# Nanobody variants against a DUF7352 domain-containing protein

The target is a DUF7352 domain-containing protein from *Nitrincola*; the sequence shown may be one domain of it.

Target sequence: MKTIRQVTLDAHKPVNELLLREGYRIVKTEFSLLNQSIVAWIEEPLRADLPLLPCFLKVIENSQPVPLVYEYVSSAFNPFESKAVHLFKVPESVARAEPTTLSAVA

Starting nanobody (VHH), numbered sequentially along the chain: DVQLVESGGGSVQAGGSLRLSCAASGRSISEYNMAWFRQAPGKEREFVVAIQQSLDERSYADSVKGRFTISVDNAKDTVYLQMNSLKPEDTAVYYCAAFYWDQVTLETLFYWGLGTQVTVSS

Predicted starting complex, target first:
Amino acid sequence: MKTIRQVTLDAHKPVNELLLREGYRIVKTEFSLLNQSIVAWIEEPLRADLPLLPCFLKVIENSQPVPLVYEYVSSAFNPFESKAVHLFKVPESVARAEPTTLSAVA
Amino acid sequence: DVQLVESGGGSVQAGGSLRLSCAASGRSISEYNMAWFRQAPGKEREFVVAIQQSLDERSYADSVKGRFTISVDNAKDTVYLQMNSLKPEDTAVYYCAAFYWDQVTLETLFYWGLGTQVTVSS
């Protein structure tokens, strides 16, 4: 048995950390006009015997430099600003070396 | 290819309401994100509202929030724009659009209607 859920990624975070069931797949992405970021559909096994794995995802604007170790996942296009954004998987060792969270001022 | 035909435009006094329709043919509107744009004389075409059906999300331009509502009837392949509390600055040709992002070609494909005139008098 499987499930698919939508996850909205934050384009302003240095990395988005997700906990996903082993055997997960990112099956589709789309640019959300409402949230101004990427939404990912993630397929996960409904198997309690499989572990949760950390998955580190970064939203990168078109034409920005991307480290070679990042794994390309998908792209989405903002049709009203005529620019693409790209989703990359960040290796865990790299993601944990930059333990920065989005700071809330209020 | 999808073909789009708008209707429901007309003249109305400020404060009035209109409901625009956009009938689709050729393909089901369930395959697309749908939007309304408008173009006033001497101005560039501007975004009014979109419905991203795959996300169940609606996005409105600030100038129309709270006054305009987009809706979809997938059984009739029709998109509607309910326009309430109309102002003279809403006067424009209104265009229906269908769009989607093609992840293979990395392009957004747009299909446009012919437009319907809305005139709001003081």

Both the structures and the effects on binding described here are computed, and none has been tested at the bench.

## 1. Q52F, W101I, T108L

This variant changes one residue in CDR2 and two in CDR3. In the starting design, Q52 hydrogen-bonds to the target's E30 and to the backbone of its F31 and L33, and also lies against L33. W101 covers the target's A76 and F77, while T108 sits on its P79.

The variant falls far behind in the prediction, and the starting design remains the incumbent. The model finds no dependable placement for the altered binder, so there are no new contacts to read. Phenylalanine cannot make the side-chain hydrogen bonds of Q52, which may contribute, but the three mutations cannot be told apart.

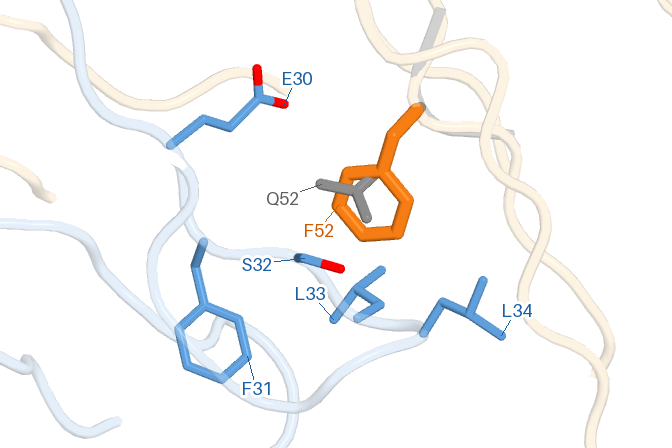
Q52F laid onto the earlier design's pose, with the old side chain in gray, the new one in orange and target residues E30, F31, S32, L33 and L34 in blue. Each close-up shows one of several predicted models, with close polar atoms joined by dashes; the text goes by what most predictions agree on, which may be fewer bonds.

## 2. E57H, F99E

E57, in CDR2, hydrogen-bonds to the target's S32 and N35 and rests against L34. F99, in CDR3, lies on the target's P79. The mutations put histidine at 57 and glutamate at 99.

Again the variant comes out far behind, and the incumbent stands. No reliable binding arrangement emerges from the model. A likely problem is the negative charge at 99, where an aromatic ring had met a nonpolar proline, although E57H could share the blame.

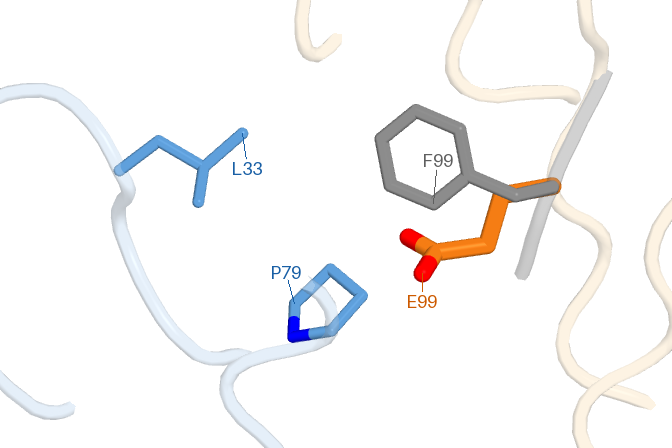
F99E laid onto the earlier design's pose, with target residues L33 and P79.

## 3. N33I

N33, in CDR1, hydrogen-bonds to the target's E30. The mutation replaces this polar side chain with a branched, nonpolar one.

The variant comes out plainly ahead in the prediction and becomes the new incumbent. I33 now rests against the target's L33 and P79. Nearby, A50 also reaches L33, S54 gains packing against E30, and E57 gains packing against S32. In exchange, F37 leaves F80, Q52 drops its bond to the backbone of L33, and E57 loses its bond to N35. The probable reason is a match in polarity: isoleucine suits a surface formed by leucine and proline.

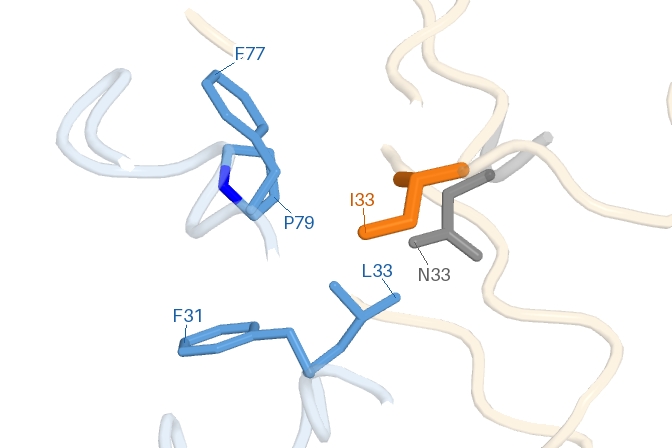
N33I, with the old binder laid onto the new pose and target residues F31, L33, F77 and P79.

## 4. T108P

In the incumbent, T108 lies against the target's F77 rather than P79. This variant tests proline there, on its own.

The prediction hardly moves, so the mutation is not adopted and the incumbent stays. P108 keeps the contact with F77. Around it, W101 gains contact with F77 and a hydrogen bond to the backbone of S75, and Q52 regains its bond to the backbone of L33. Against that, I33 leaves P79, A50 leaves L33, and S54 no longer packs against E30. Threonine and proline are both small, which may be why either serves beside F77.

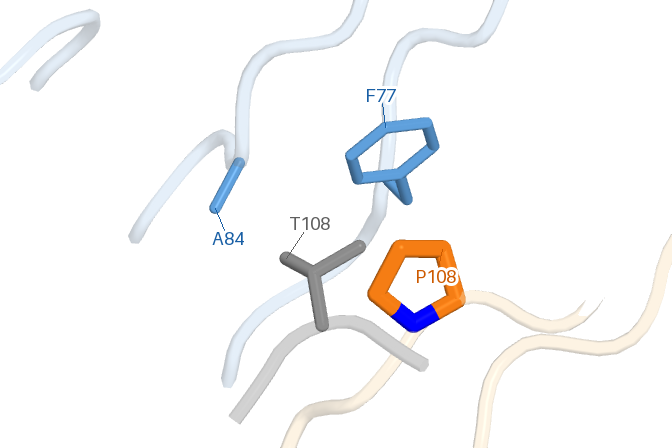
T108P, with target residues F77 and A84.

## 5. S54N, T108P, F110E

T108P returns with two companions. S54, in CDR2, hydrogen-bonds to the target's E30 and packs against it; T108 touches F77; F110, late in CDR3, has no lasting contact with the target.

This variant comes out ahead by a plain margin, and all three mutations are carried forward. N54 keeps both interactions with E30, P108 stays on F77, and E110 now lies against F77 too. I33 picks up the target's F31, while W101 loses a hydrogen bond to Y72 and Q103 loses its packing there. Since T108P alone changed little, the gain more likely comes from S54N, F110E or the combination. The contacts do not settle which.

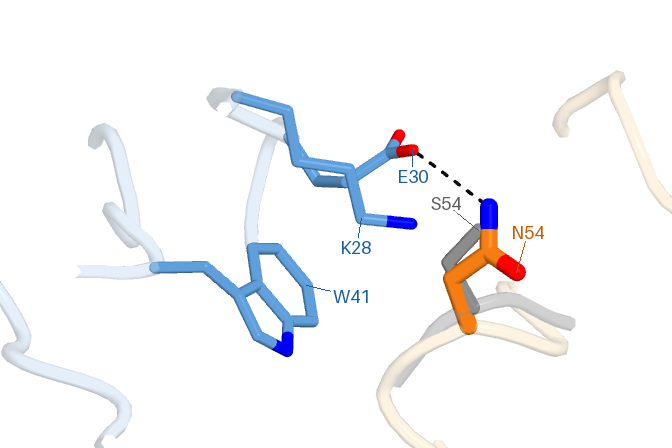
S54N, with target residues K28, E30 and W41.

## 6. N54W, E57T, L109I

N54 bonds to and packs against the target's E30. E57 hydrogen-bonds to S32 and to the backbone of L33 and L34, and lies along S32 and L34. L109 only grazes F77.

With all three changed, the variant drops far behind and the incumbent is kept. The model no longer offers a trustworthy pose. Threonine is shorter than glutamate and uncharged, so it probably cannot replace E57's set of hydrogen bonds; the bulk of W54 may also hurt, and the test does not separate them.

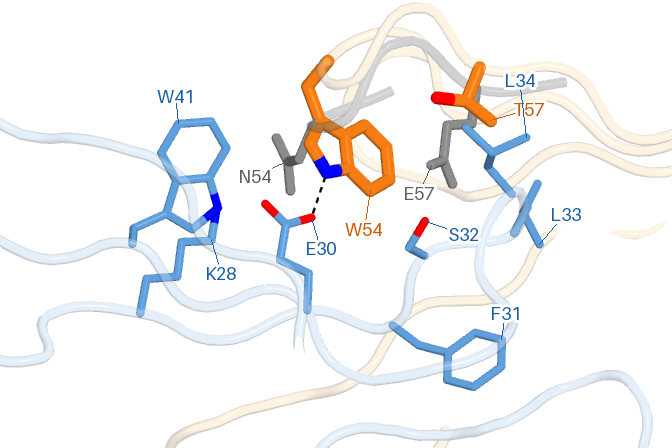
N54W and E57T, with target residues K28, E30, F31, S32, L33, L34 and W41.

## 7. Y100R, W101N, P108I

All three mutations fall in CDR3. Y100 has only a slight contact with the target's F77. W101 spreads over S75, A76, A84 and H86, and P108 rests on F77.

The variant lands far behind in the prediction, leaving the incumbent in place. N101 holds on to S75, with a hydrogen bond to its backbone, but gives up A76, A84 and H86. I108 reaches S75, A76, F77 and A84, while R100 makes no lasting contact. Elsewhere, E57 gains L33, but Q103 loses its hydrogen bonds to Y72 and S74, and E110 leaves F77. Asparagine is probably too small and polar to stand in for tryptophan, and the wider reach of I108 does not make up the deficit.

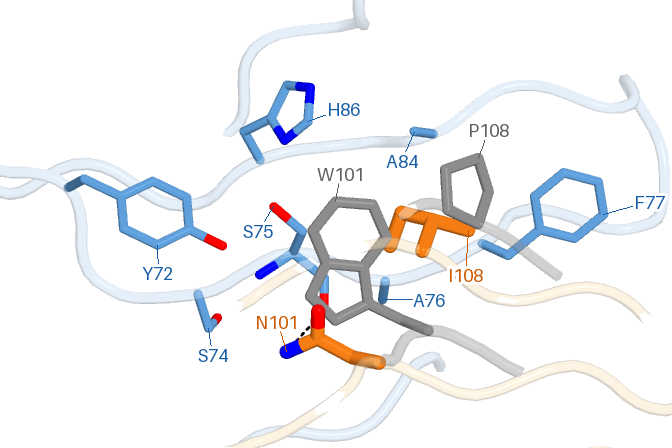
W101N and P108I, with target residues Y72, S74, S75, A76, F77, A84 and H86.

## 8. D56N

D56 belongs to CDR2 but has no steady contact with the target. The mutation removes its negative charge and leaves its size almost unchanged.

The variant is level with the incumbent, which is retained. N56 makes no steady contact either. With no target partner at this position, the lost charge probably has little to act on.

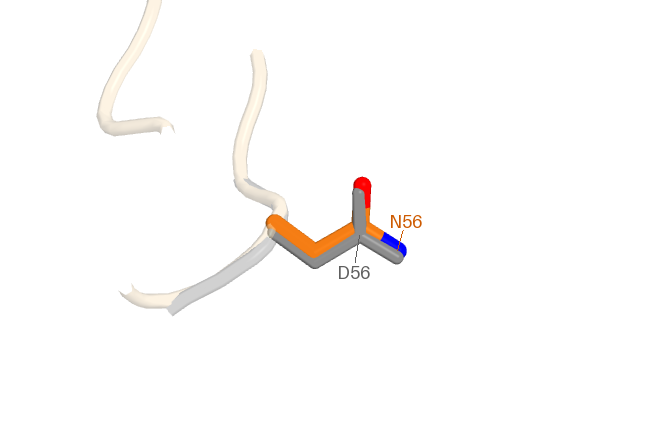
D56N, with no target residue close enough to be drawn.

## 9. R58I, Y100R

R58, in CDR2, brushes the target's L34, and Y100, in CDR3, brushes F77. One mutation removes a positive charge and the other introduces one.

Here the prediction places the variant plainly ahead, so it becomes the incumbent with both mutations. I58 and R100 touch the same target residues as lightly as their predecessors did, and L55 loses its contact with E30. The contacts therefore do not explain the gain, nor does the test divide it between the two positions. Y100R also featured in the failed trio with W101N and P108I, which suggests that it was not the main fault there.

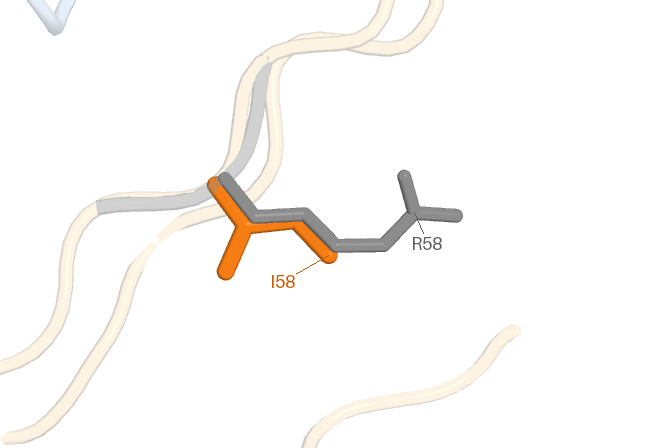
R58I, with no target residue close enough to be drawn.

## 10. L55R, I58R, Q103M

L55, in CDR2, lies against the target's S32, V39 and W41. I58 skims L34. Q103, in CDR3, hydrogen-bonds to Y72 and S74.

The variant trails by a wide margin, and the incumbent holds. R55 forms a salt bridge with the target's E30, hydrogen-bonds to Q6 and packs against E30 and S32, but it abandons V39 and W41. R58 still only skims L34, and M103 finds no lasting partner. Q52 trades its bond to E30 for one to the backbone of L33, N54 loses its packing on E30, and E57 loses its packing on S32. Even a new salt bridge apparently does not repay the nonpolar contacts and hydrogen bonds given up.

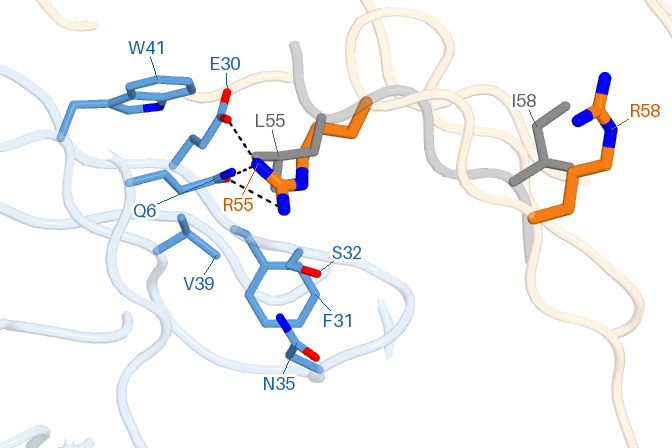
L55R and I58R, with target residues Q6, E30, F31, S32, N35, V39 and W41.

## 11. A50L, F99Y, W101L

A50, in CDR2, touches the target's L33. F99 lies on F77 and P79, and W101 covers S75, A76, A84 and H86. These mutations enlarge the first side chain, add a hydroxyl to the second and shrink the third.

The variant comes out far behind; the incumbent is unchanged. L50 reaches L33, P79 and F80, Y99 retains both of its contacts, and L101 touches S75, A76, F77 and A84 but not H86. L55 gains E30, P108 gains K83, and E110 gains a hydrogen bond to S82. Meanwhile I33 leaves L33, F47 leaves F80, and Q103 loses its bond to Y72. The larger side chain at 50 may be displacing its neighbors, though the other two mutations could contribute.

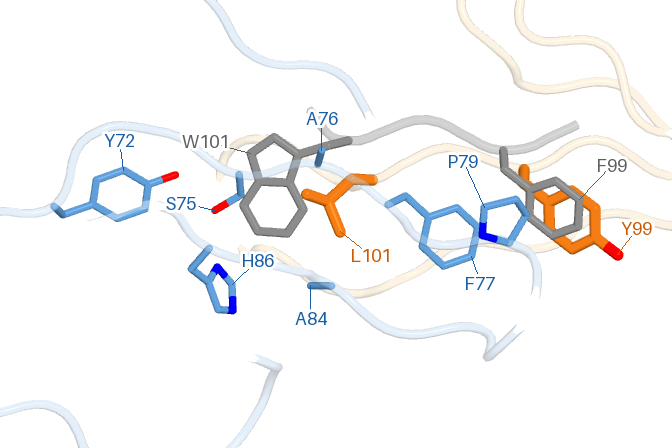
F99Y and W101L, with target residues Y72, S75, A76, F77, P79, A84 and H86.

## 12. Q103I

Q103 hydrogen-bonds to the target's Y72 and S74. This variant changes it alone, to isoleucine.

It comes out plainly behind in the prediction, and the incumbent remains. I103 makes no steady contact with the target. Isoleucine's side chain cannot form hydrogen bonds, so the loss of both polar partners is the likely cause.

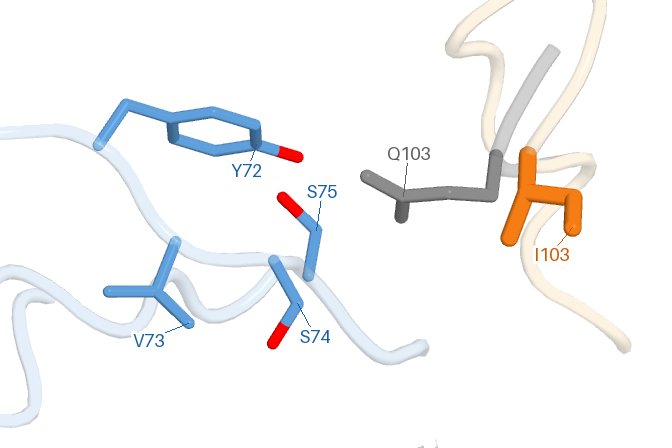
Q103I, with target residues Y72, V73, S74 and S75.

## 13. N54I, L55N

These neighbors in CDR2 do different jobs: N54 bonds to and packs against the target's E30, while L55 lies against S32, V39 and W41. The variant makes position 54 nonpolar and position 55 polar.

The prediction puts it far behind, and it is set aside. I54 merely grazes K28 and E30. N55 takes up a hydrogen bond and packing with E30 but gives up S32, V39 and W41. E57 gains L33, whereas Q52 loses its bond to E30. A polar side chain at 55 probably cannot replace leucine beside valine and tryptophan, although N54I changes at the same time.

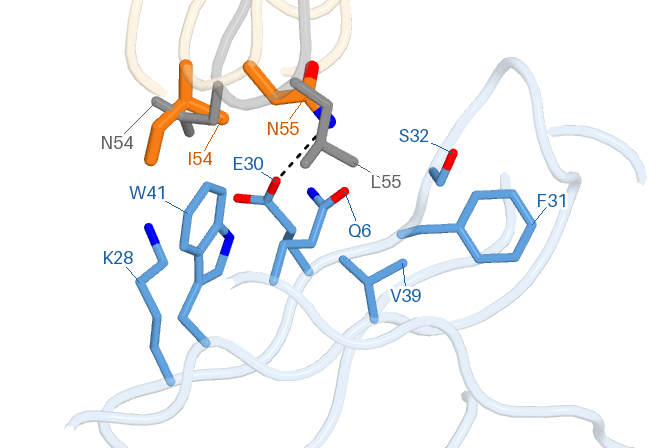
N54I and L55N, with target residues Q6, K28, E30, F31, S32, V39 and W41.

## 14. F99S

F99 rests on the target's F77 and P79. Serine now takes its place, with no other mutation.

This single change leaves the variant far behind, and the incumbent stays. S99 touches F80 instead of its former partners. The disturbance spreads: I33 and A50 both leave L33, and N54 loses its packing on E30, while Q52 gains a bond to the backbone of L33. Serine is small and polar, so it likely cannot fill the space of an aromatic ring here.

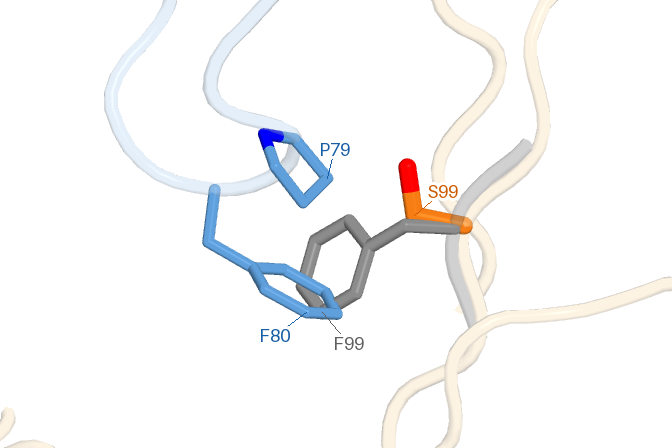
F99S, with the old binder laid onto the new pose and target residues P79 and F80.

## 15. E57S, E110R

E57 hydrogen-bonds to the target's S32 and to the backbone of L33 and L34, and packs against S32 and L34. E110 lies against F77. One mutation shortens the side chain, and the other reverses its charge.

The variant is well behind in the prediction and is not kept. S57 retains only its contact with L34, while R110 still lies on F77. Q52 gains the backbone of L33 but loses E30, W101 gains F77, and both I33 and A50 leave L33. Serine's short side chain probably cannot reach E57's partners, but the charge reversal at 110 is not ruled out.

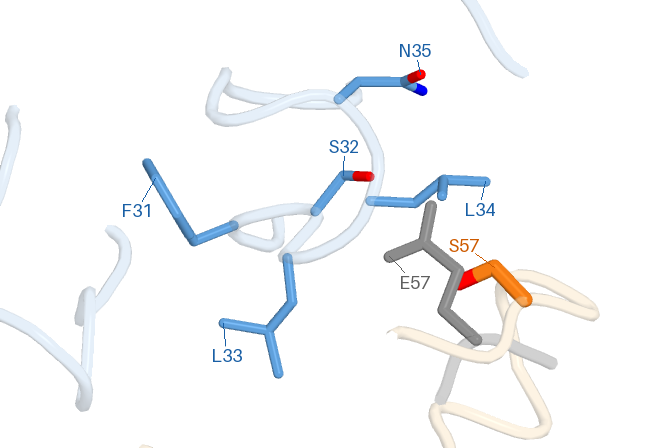
E57S, with target residues F31, S32, L33, L34 and N35.

## 16. I51L

I51, in CDR2, has a faint contact with the target's L33. Leucine has the same size and polarity but a different branching pattern.

The variant comes out behind, by a plain rather than a large margin, and the incumbent stands. L51 has no lasting contact, and E57 loses its hydrogen bond to the backbone of L34. The new shape may slightly shift E57, but the contacts account for the result only in part.

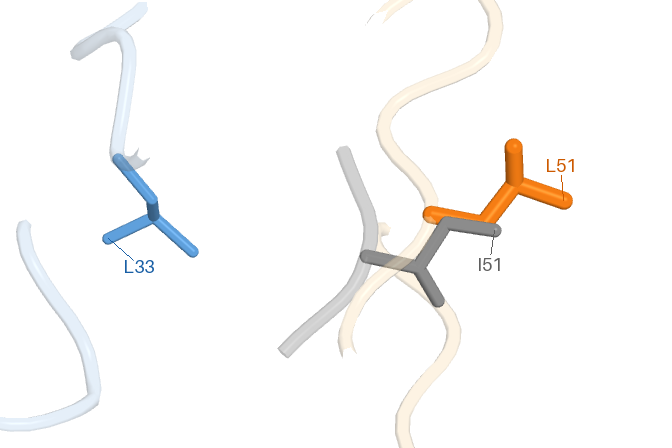
I51L, with target residue L33.

## 17. N54S, E110F

This variant restores the starting residues at two positions. N54 bonds to and packs against the target's E30, and E110 rests on F77.

It comes out plainly behind, so neither reversion is adopted. S54 keeps the hydrogen bond to E30 but not the packing, while F110 covers both F77 and P79. Q52 gains the backbone of L33, L55 gains E30, and W101 gains a bond to the backbone of S75. I33 leaves P79, A50 leaves L33, and E57 loses its packing on S32. Serine's smaller size may explain the weaker hold on E30, but the two reversions are not separated.

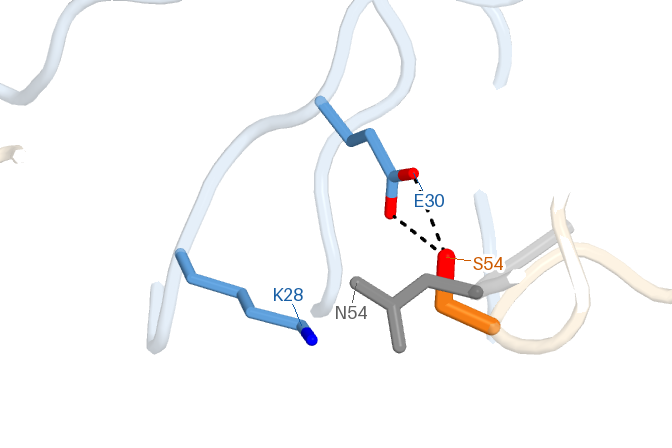
N54S, with target residues K28 and E30.

## The best design

The overall best is the variant that introduced R58I and Y100R. Relative to the starting nanobody it carries N33I, S54N, R58I, Y100R, T108P and F110E, and it is predicted to be far better.

Best design sequence: DVQLVESGGGSVQAGGSLRLSCAASGRSISEYIMAWFRQAPGKEREFVVAIQQNLDEISYADSVKGRFTISVDNAKDTVYLQMNSLKPEDTAVYYCAAFRWDQVTLEPLEYWGLGTQVTVSS

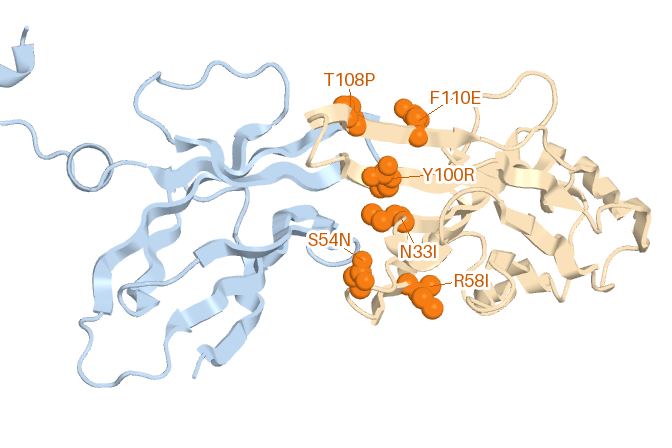
The whole final complex, with the target in pale blue, the binder in pale orange and the side chains that differ from the start as orange spheres.

## What this target wants from a binder

The predictions favor a nonpolar contact from CDR1 and a mixture of polar and nonpolar contacts from CDR2 and CDR3.

At position 33, isoleucine suits the target's F31, L33 and P79. Position 99 favors phenylalanine against F77 and P79: serine alone is costly, and the variants with glutamate or tyrosine also fail, though in company. Tryptophan at 101 looks valuable across S75, A76, A84 and H86, since every variant that replaces it falls far behind, always alongside other mutations. Leucine at 55 appears to suit S32, V39 and W41; arginine and asparagine both turn toward E30 instead, and both belong to losing variants.

Polar side chains matter just as much. Glutamine at 103 is supported by a single mutation, and its hydrogen bonds to Y72 and S74 are worth keeping. Glutamate at 57 seems well matched to S32 and the backbone of L33 and L34, as histidine, threonine and serine all appear in failed variants. Asparagine at 54 and glutamine at 52 both engage E30, but the evidence for each comes from combined mutations.

Small residues serve at 50 and 108, where alanine and proline sit in the best design, while the larger replacements tried appear only in losing combinations. Glutamate at 110 is favored only as part of a set, and the benefit of I58 and R100 has no clear explanation in the contacts.

The main things to avoid are shrinking the aromatic residue at 99, removing the hydrogen-bonding side chain at 103, and giving up nonpolar cover at 55 for a new polar bond to E30. The last of these remains tentative, because position 55 never changed alone.